Scientist: The target is a bacterial divalent cation tolerance protein. Its site combines helices, strands and an adjoining loop, and the binder is a nanobody.

The target sequence is: MQPIMVTTSCANLETAQEIATHLLNRRLVACAQVSGPVTSSYWWQGAITSEAEYLVVMKSVRSLFAQIVEQLTAIHPYEVPEIVATDIVRINDGYRDWLLAELHQG

The starting nanobody is: QVQLVETGGGLVQAGGSLRLSCAASGNVFNINLMGWYRQAPGKQRELVAAINSKGTPAYADSVQGRFTISRDNAKNAVYLQMNSLTPEDTAVYFCNAYAGGLFGPEGLQEYWGQGTQVTVSS

Modelled complex:
């Protein structure tokens, strides 16, 4: 089981919390951390635009990523949301054991 | 001004079925996500089901297999077929929609209906 961090962003705190709750309830992620507001700067229609956003950082395993994408695209207010995963290359044993135990119930 | 209008709520006996409808009216453009939330007395509002513009649905665990969400993009309408109802499904059901917001928050608008009461008697 390869642990991953999954990040998405959204426009407000309530949406971030709903995404976190939905994915946690489905055991697709073991934890979700909501942070923000952050200032997101990005290219939009030929110009740099800055807007406030909230980040949802989650921990899961690589084998669940396709299901995470399916659920996120079905509930996320953006038509093409950021859903990005990074491999967790090192993790302490106790946390890894907990993370794997919470996910395998799905 | 966009308005979401719910219909189809009411009283039904346990084991029964009910169909909720919600349509968006007004100068709405580019509705991406539509869905249903519910709030029982003394509880927080919770997601029941959502469906994106491509027709991909998602459901809360508590309703999976019993409820079906669908949408008609031409009418900007969303429907919730609720089967095998139990008293725990009693709540005010709210229609929700998001428009705009292709890659991010630019132009994103959120809409809510007034809610419709669903009461499931034993």
């Amino acid at each position: 089981m390869q642990p991953i961090m999954v990040t998405t962003s959204c426009a407000n705190l309530e949406t971030a919390q709903e995404i976190a709750t939905h994915l946690l309830n489905r055991r697709l992620v073991a934890c979700a951390q909501v942070s923000g507001p952050v200032t997101s700067s990005y290219w939009w229609q030929g110009a740099i635009t800055s807007e406030a956003e909230y980040l949802v950082v989650m921990k899961s395993v690589r084998s669940l990523f396709a299901q995470i994408v399916e659920q996120l695209t079905a509930i996320h207010p953006y038509e093409v949301p950021e859903i990005v995963a990074t491999d967790i290359v090192r993790i302490n044993d106790g946390y890894r054991d907990w993370l794997l135990a919470e996910l395998h119930q799905g | 001004q966009v308005q979401l209008v719910e219909t189809g709520g009411g009283l039904v006996q346990a084991g029964g079925s009910l169909r909720l409808s919600c349509a968006a009216s007004g100068n709405v453009f580019n509705i991406n996500l539509m869905g249903w939330y519910r709030q029982a007395p003394g509880k927080q509002r919770e997601l029941v089901a959502a469906i994106n513009s491509k027709g991909t649905p998602a459901y809360a665990d508590s309703v999976q297999g019993r409820f079906t969400i669908s949408r008609d993009n031409a009418k900007n309408a969303v429907y919730l077929q609720m089967n095998s109802l139990t008293p725990e499904d009693t709540a005010v059901y709210f229609c929700n929609a998001y428009a705009g917001g292709l890659f991010g928050p630019e132009g994103l608008q959120e809409y809510w209906g007034q809610g419709t009461q669903v009461t499931v008697s034993s």

Colleague: All structures and binding outcomes here are computed, not measured. Numbering runs sequentially along each chain, with no antibody scheme. Each mutant is made from the best design so far, the incumbent, and compared with it.

Scientist: Take L33->F in CDR1 with P105->G and L108->R in CDR3. On the target, the first position touches I75, the second E51, E53 and Y78, and the third P77 and Y78. Is binding tightened or loosened?

Colleague: Greatly loosened, by the prediction. No reliable placement emerges. Lost packing around target Y78 could contribute, but no swap can be blamed individually.

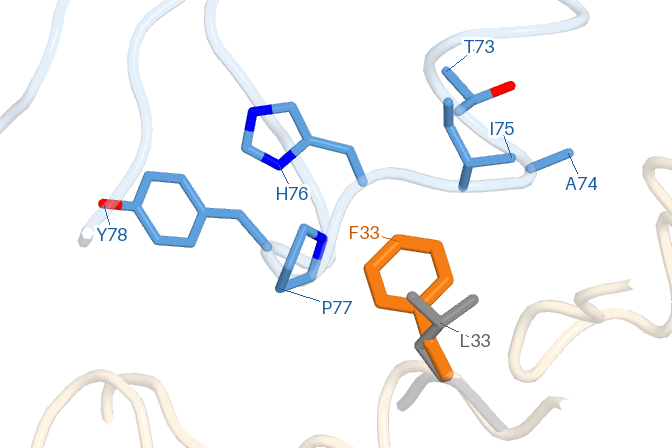
L33->F is overlaid on the earlier pose, old side chain gray and new orange, with target T73 through Y78 in blue. Here and below, any dashes link polar atoms that lie close in one sampled model; a bond that most other predictions lack is treated as absent in the text.

Scientist: In CDR3, E106 lies against target W44 and T49, near the like charge of E51. Tell me whether E106->R affects binding.

Colleague: It seems to: predicted binding improves, and this becomes the incumbent. Arginine still rests on target W44 and forms a salt bridge with E51, while binder F103 gains contact with target Y42. Turning repulsion into attraction is the likely benefit.

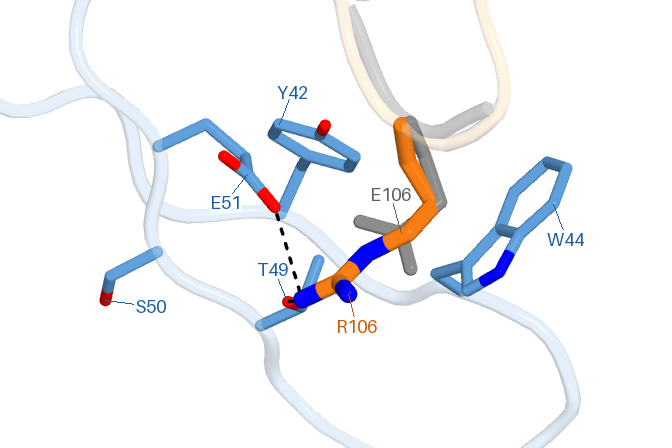
E106->R is shown with target Y42, W44, T49 and E51.

Scientist: F103 in CDR3 nestles against target Y42, W44 and V80. Is binding preserved, improved, or reduced following F103->H?

Colleague: Sharply reduced in the model, with no dependable pose. Histidine is smaller and more polar, so in this background it may cover that hydrophobic patch too poorly.

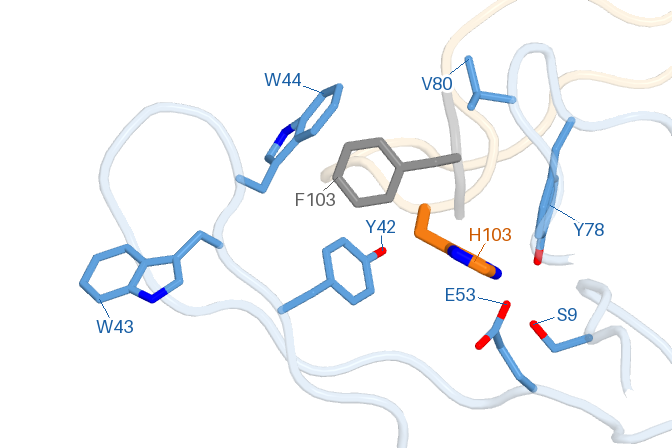
F103->H is overlaid on the earlier pose beside target Y42, W44 and V80.

Scientist: CDR3's L108 touches target P77 and Y78. With L108->I, is binding tightened or loosened?

Colleague: Loosened, by the look of the prediction. Isoleucine keeps target Y78 but loses P77, perhaps because it branches nearer the backbone. Binder N52 gains contact with target A74, while binder R45 loses a salt bridge to target E14.

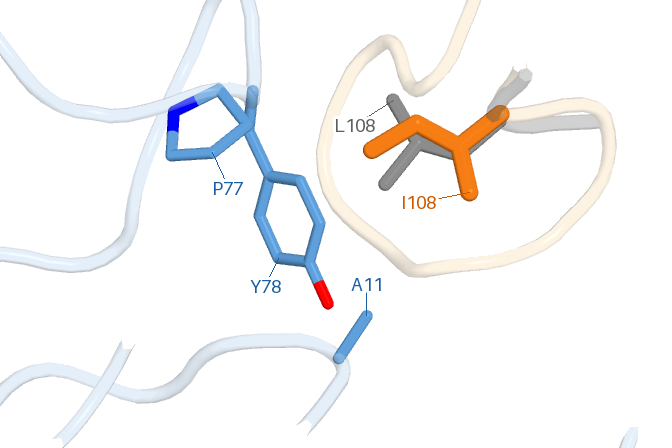
L108->I is shown with target A11, P77 and Y78.

Scientist: A58 in CDR2 only grazes target H22, Q71, A74 and I75. Tell me whether A58->D affects binding.

Colleague: It seems to: modelled binding weakens greatly, and the placement becomes uncertain. A carboxylate may be costly to fit and shield from water beside target A74 and I75.

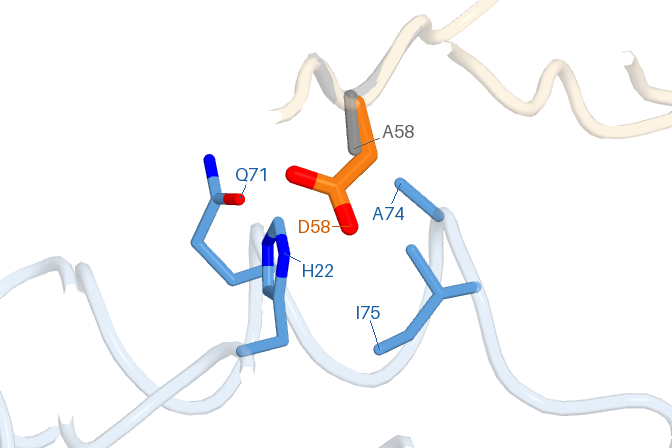
A58->D is overlaid on the earlier pose near target H22, Q71, A74 and I75.

Scientist: CDR2's T56 skims target E70 and A74. In CDR3, P105 meets target A11, E51, E53 and Y78, and L108 meets target P77 and Y78. Is binding preserved, improved, or reduced following T56->I, P105->W and L108->W?

Colleague: Predicted to be much reduced, without a convincing complex. The tryptophans may crowd target Y78, though this mutant cannot separate the swaps.

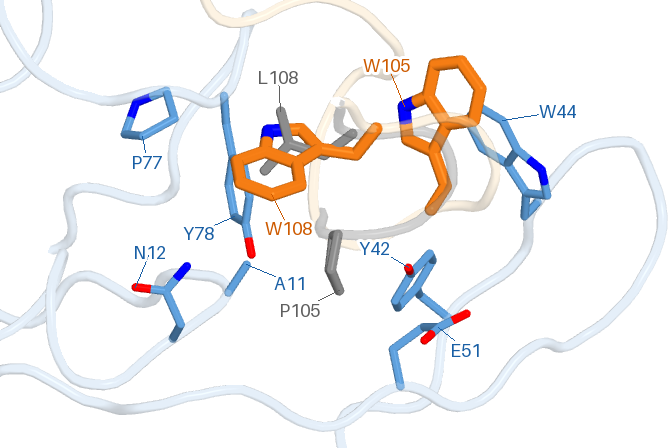
P105->W and L108->W are overlaid on the earlier pose near target A11, E51, P77 and Y78.

Scientist: N32 in CDR1 leans on target E79. With N32->K, is binding tightened or loosened?

Colleague: Loosened considerably, the model suggests. Lysine finds no lasting partner, despite the acidic residue near the old position. Opposite charges presumably help only when the geometry lets them meet.

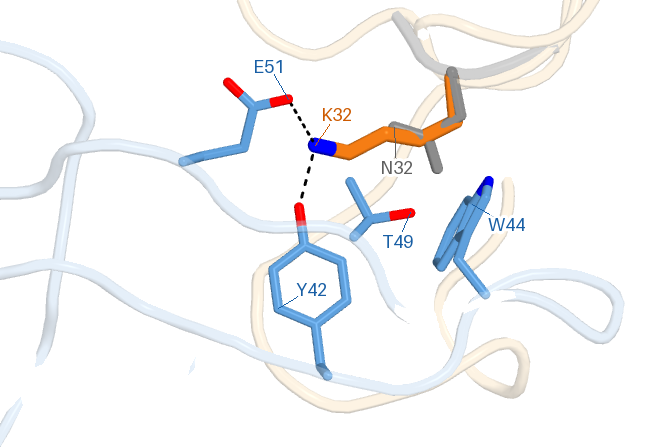
N32->K is shown with the old binder laid onto the new pose, near target Y42, W44, T49 and E51.

Scientist: Back in CDR3, P105 sits against target A11, E51, E53 and Y78. Tell me whether P105->A affects binding.

Colleague: It seems to: computed binding weakens. Alanine packs only against target A11, although its backbone hydrogen-bonds to E51 and Y78. Binder R106 trades its salt bridge with target E51 for a backbone hydrogen bond. Proline's ring probably both fills the space and positions its neighbour.

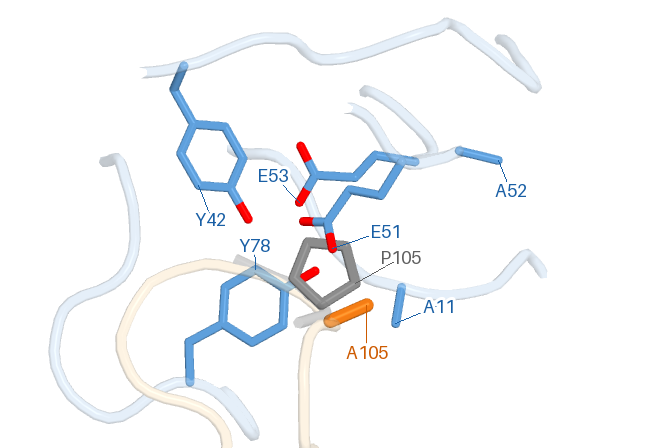
P105->A is shown with target A11, E51, E53 and Y78.

Scientist: In CDR2, A50 contacts target I75, and I51 brushes target A74. CDR3's Y98 rests on target P77. Is binding preserved, improved, or reduced following A50->Y, I51->P and Y98->D?

Colleague: Heavily reduced, as predicted, and no pose is trustworthy. Tyrosine could crowd the interface, proline could distort the binder's strand, and aspartate removes an aromatic surface. Any of these might matter.

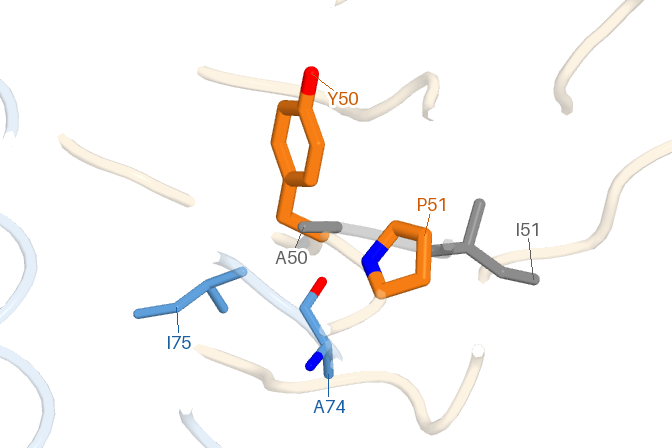
A50->Y and I51->P are overlaid on the earlier pose beside target A74 and I75.

Scientist: CDR2's N52 hydrogen-bonds to the backbone of target T73, and binder T56 lightly meets target E70 and A74. CDR3's G101 pairs backbone to backbone with target E79. With N52->G, T56->L and G101->R, is binding tightened or loosened?

Colleague: Much looser in the prediction, with no settled arrangement. Losing asparagine's amide or the flexibility of binder G101 could be responsible, but their effects are entangled.

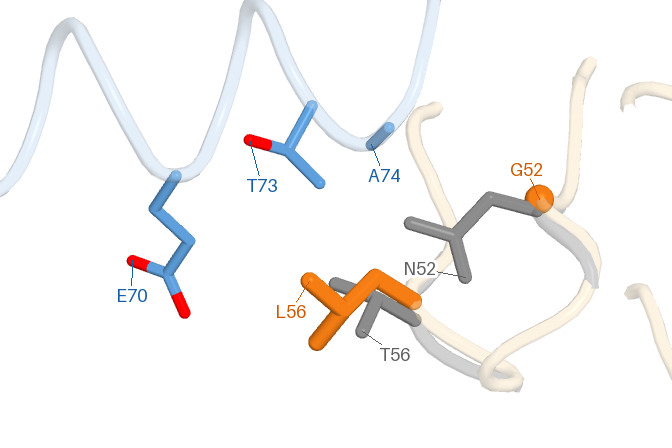
T56->L and N52->G are shown with target E70, T73 and A74.

Scientist: Consider A58->E, G101->A and G104->Q. Binder A58 grazes the target helices, G101 bonds to target E79's backbone, and CDR3's G104 just reaches target Y42, E53 and Y78. Tell me whether these swaps affect binding.

Colleague: They seem to: expected binding falls steeply, leaving no credible pose. An acid at position 58 already fares badly alone, and replacing the glycines may also strain CDR3.

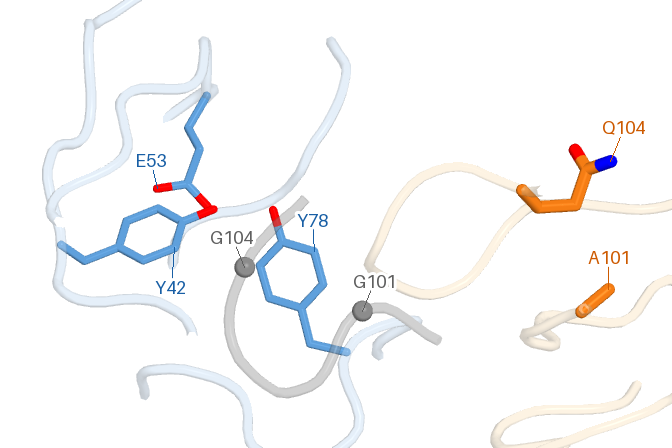
G104->Q and G101->A are overlaid on the earlier pose near target Y42, E53 and Y78.

Scientist: Binder N52 has that hydrogen bond to target T73. Is binding preserved, improved, or reduced following N52->I alone?

Colleague: Strongly reduced, according to the model, which cannot place the binder reliably. Isoleucine's side chain cannot hydrogen-bond, suggesting that this polar contact helps anchor CDR2.

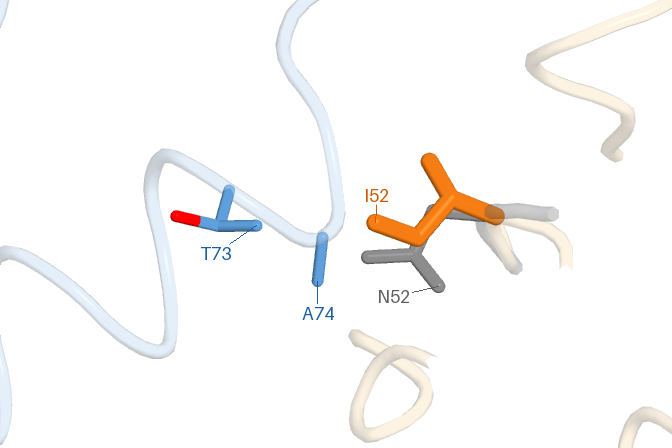
N52->I is overlaid on the earlier pose beside target T73 and A74.

Scientist: Y59 in CDR2 hydrogen-bonds through its backbone to target R26. With Y59->I, is binding tightened or loosened?

Colleague: Greatly loosened, going by the prediction. Isoleucine holds no consistent contact, and binder A50, Q64 and F103 lose their respective contacts with target I75, R26 and Y42. A backbone bond doesn't explain the side-chain preference, though tyrosine may support the local fold.

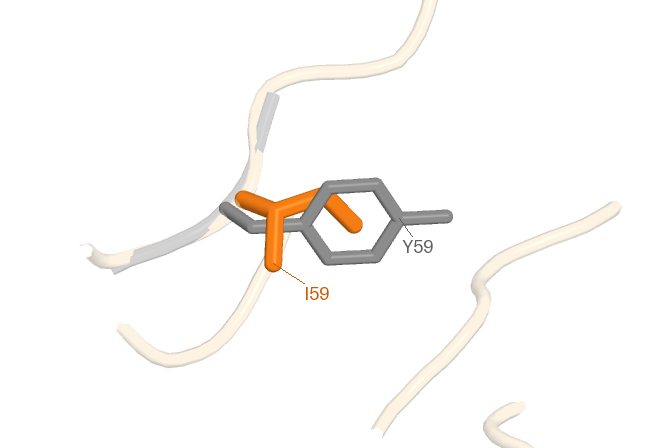
Y59->I is shown with the old binder laid onto the new pose and no target residue near enough to draw.

Scientist: Tell me whether P105->W alone affects binding, given that this CDR3 proline contacts target A11, E51, E53 and Y78.

Colleague: It seems to: predicted binding weakens greatly. Tryptophan keeps target A11, E51 and Y78 and hydrogen-bonds to A52's backbone, but loses E53. Binder L102 shifts its packing from target W44 to V80. As with alanine, new hydrogen bonding apparently cannot replace proline's shape and rigidity.

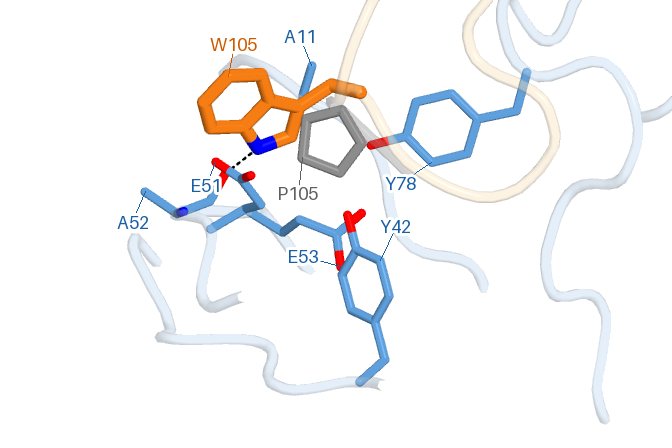
P105->W is shown with target A11, E51, A52, E53 and Y78.

Scientist: Binder I51 brushes target A74, and binder Y98 rests on target P77. CDR3's L102 touches target W44 and E79 and pairs with the backbone of E79 and V80. Is binding preserved, improved, or reduced following I51->L, Y98->H and L102->F?

Colleague: Reduced, in the model. Yet those contacts persist, phenylalanine adds packing against target V80, and binder T56 gains target A74. The contacts don't explain this result.

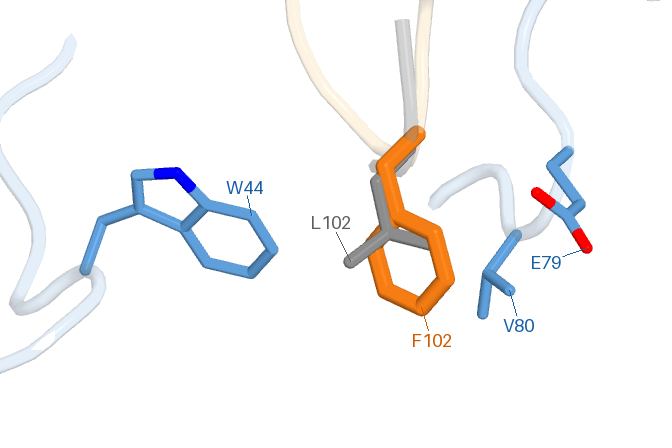
L102->F is shown with target W44, E79 and V80.

Scientist: Within CDR3, Y98 meets target P77, and F103 covers target Y42, W44 and V80. Binder R106 engages target W44 and E51. With Y98->K, F103->A and R106->S, is binding tightened or loosened?

Colleague: Loosened severely, by the computation, with no clear docking position. Removing aromatic packing and the salt bridge together probably costs too much, though each swap's share is unknown.

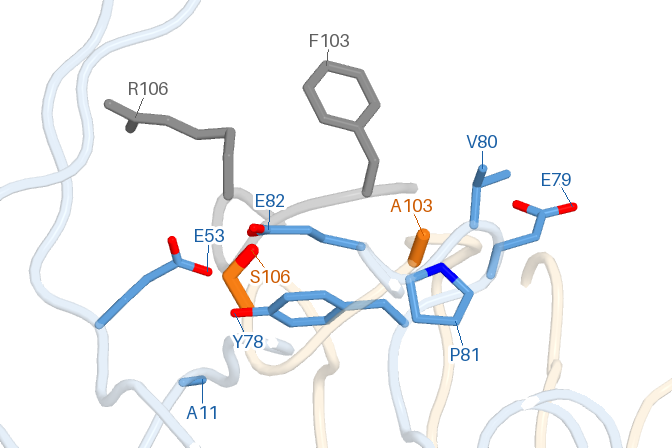
F103->A and R106->S are overlaid on the earlier pose near target E53, Y78, E79 and V80.

Scientist: CDR1's L33 touches target I75. In CDR3, F103 covers target Y42, W44 and V80, while binder Q109 has no regular partner. Tell me whether L33->R, F103->H and Q109->K affect binding.

Colleague: They seem to: predicted binding improves, making this the incumbent. Arginine lies along target A74 and I75 and hydrogen-bonds to I75's backbone, and binder N52 gains packing against target T73 and A74. Histidine keeps only target V80, lysine has no stable contact, and binder L102 loses target W44. Since F103->H alone fares badly, its companions apparently compensate. Arginine's contacts make it the likelier contributor, but no mutant isolates it.

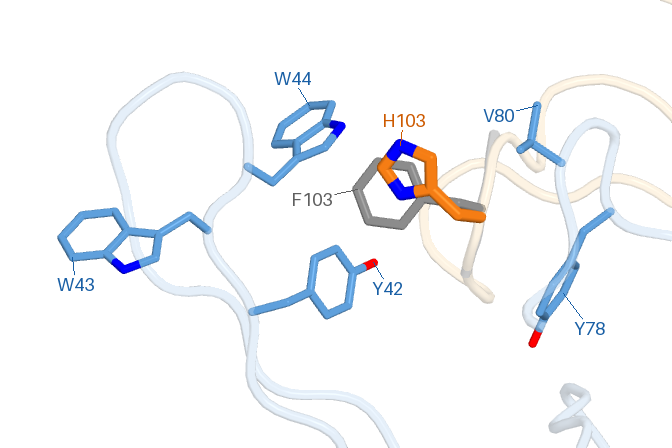
F103->H is shown with target Y42, W44, Y78 and V80.

Scientist: Which design is best overall?

Colleague: That last incumbent, carrying L33->R, F103->H, E106->R and Q109->K. It is predicted to bind better than the starting nanobody, with a confidently modelled interface.

Its sequence is: QVQLVETGGGLVQAGGSLRLSCAASGNVFNINRMGWYRQAPGKQRELVAAINSKGTPAYADSVQGRFTISRDNAKNAVYLQMNSLTPEDTAVYFCNAYAGGLHGPRGLKEYWGQGTQVTVSS

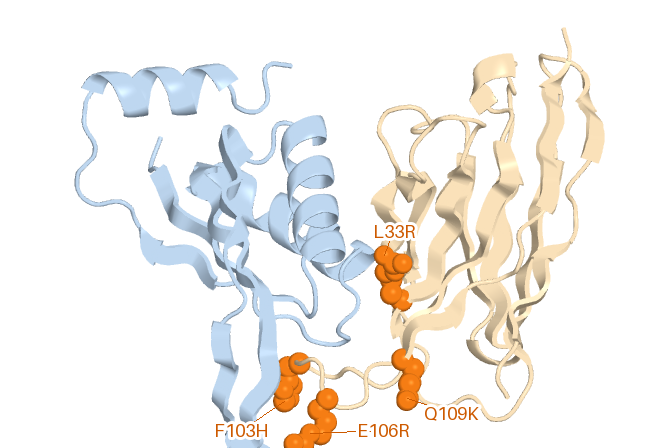
The whole final complex shows the target in pale blue and the binder in pale orange, with side chains that differ from the start as orange spheres.

Scientist: What does this target want from a binder?

Colleague: In CDR3, the predictions favor arginine at 106 to pair with target E51, proline at 105 rather than alanine or tryptophan, and leucine at 108 against target P77 and Y78. Binder Y98 also covers target P77, while binder G101 and L102 pair with the target backbone at E79 and V80. Position 103 favors phenylalanine over histidine as a lone choice, with histidine succeeding only alongside binder R33 and K109.

Along the target helices, they favor asparagine at 52 for the backbone of target T73, tyrosine at 59, and a small, uncharged residue at 58. The best design surrounds target I75 with binder R33, L47 and A50, while framework Y37 and Q64 hydrogen-bond to target E18 and R26, respectively.

They argue against acids at binder positions 58 and 106, lysine at 32, and isoleucine at 52, 59 or 108. Added contacts alone are a poor guide: the clearest predicted gain comes from matching a nearby charge while keeping the surrounding fit.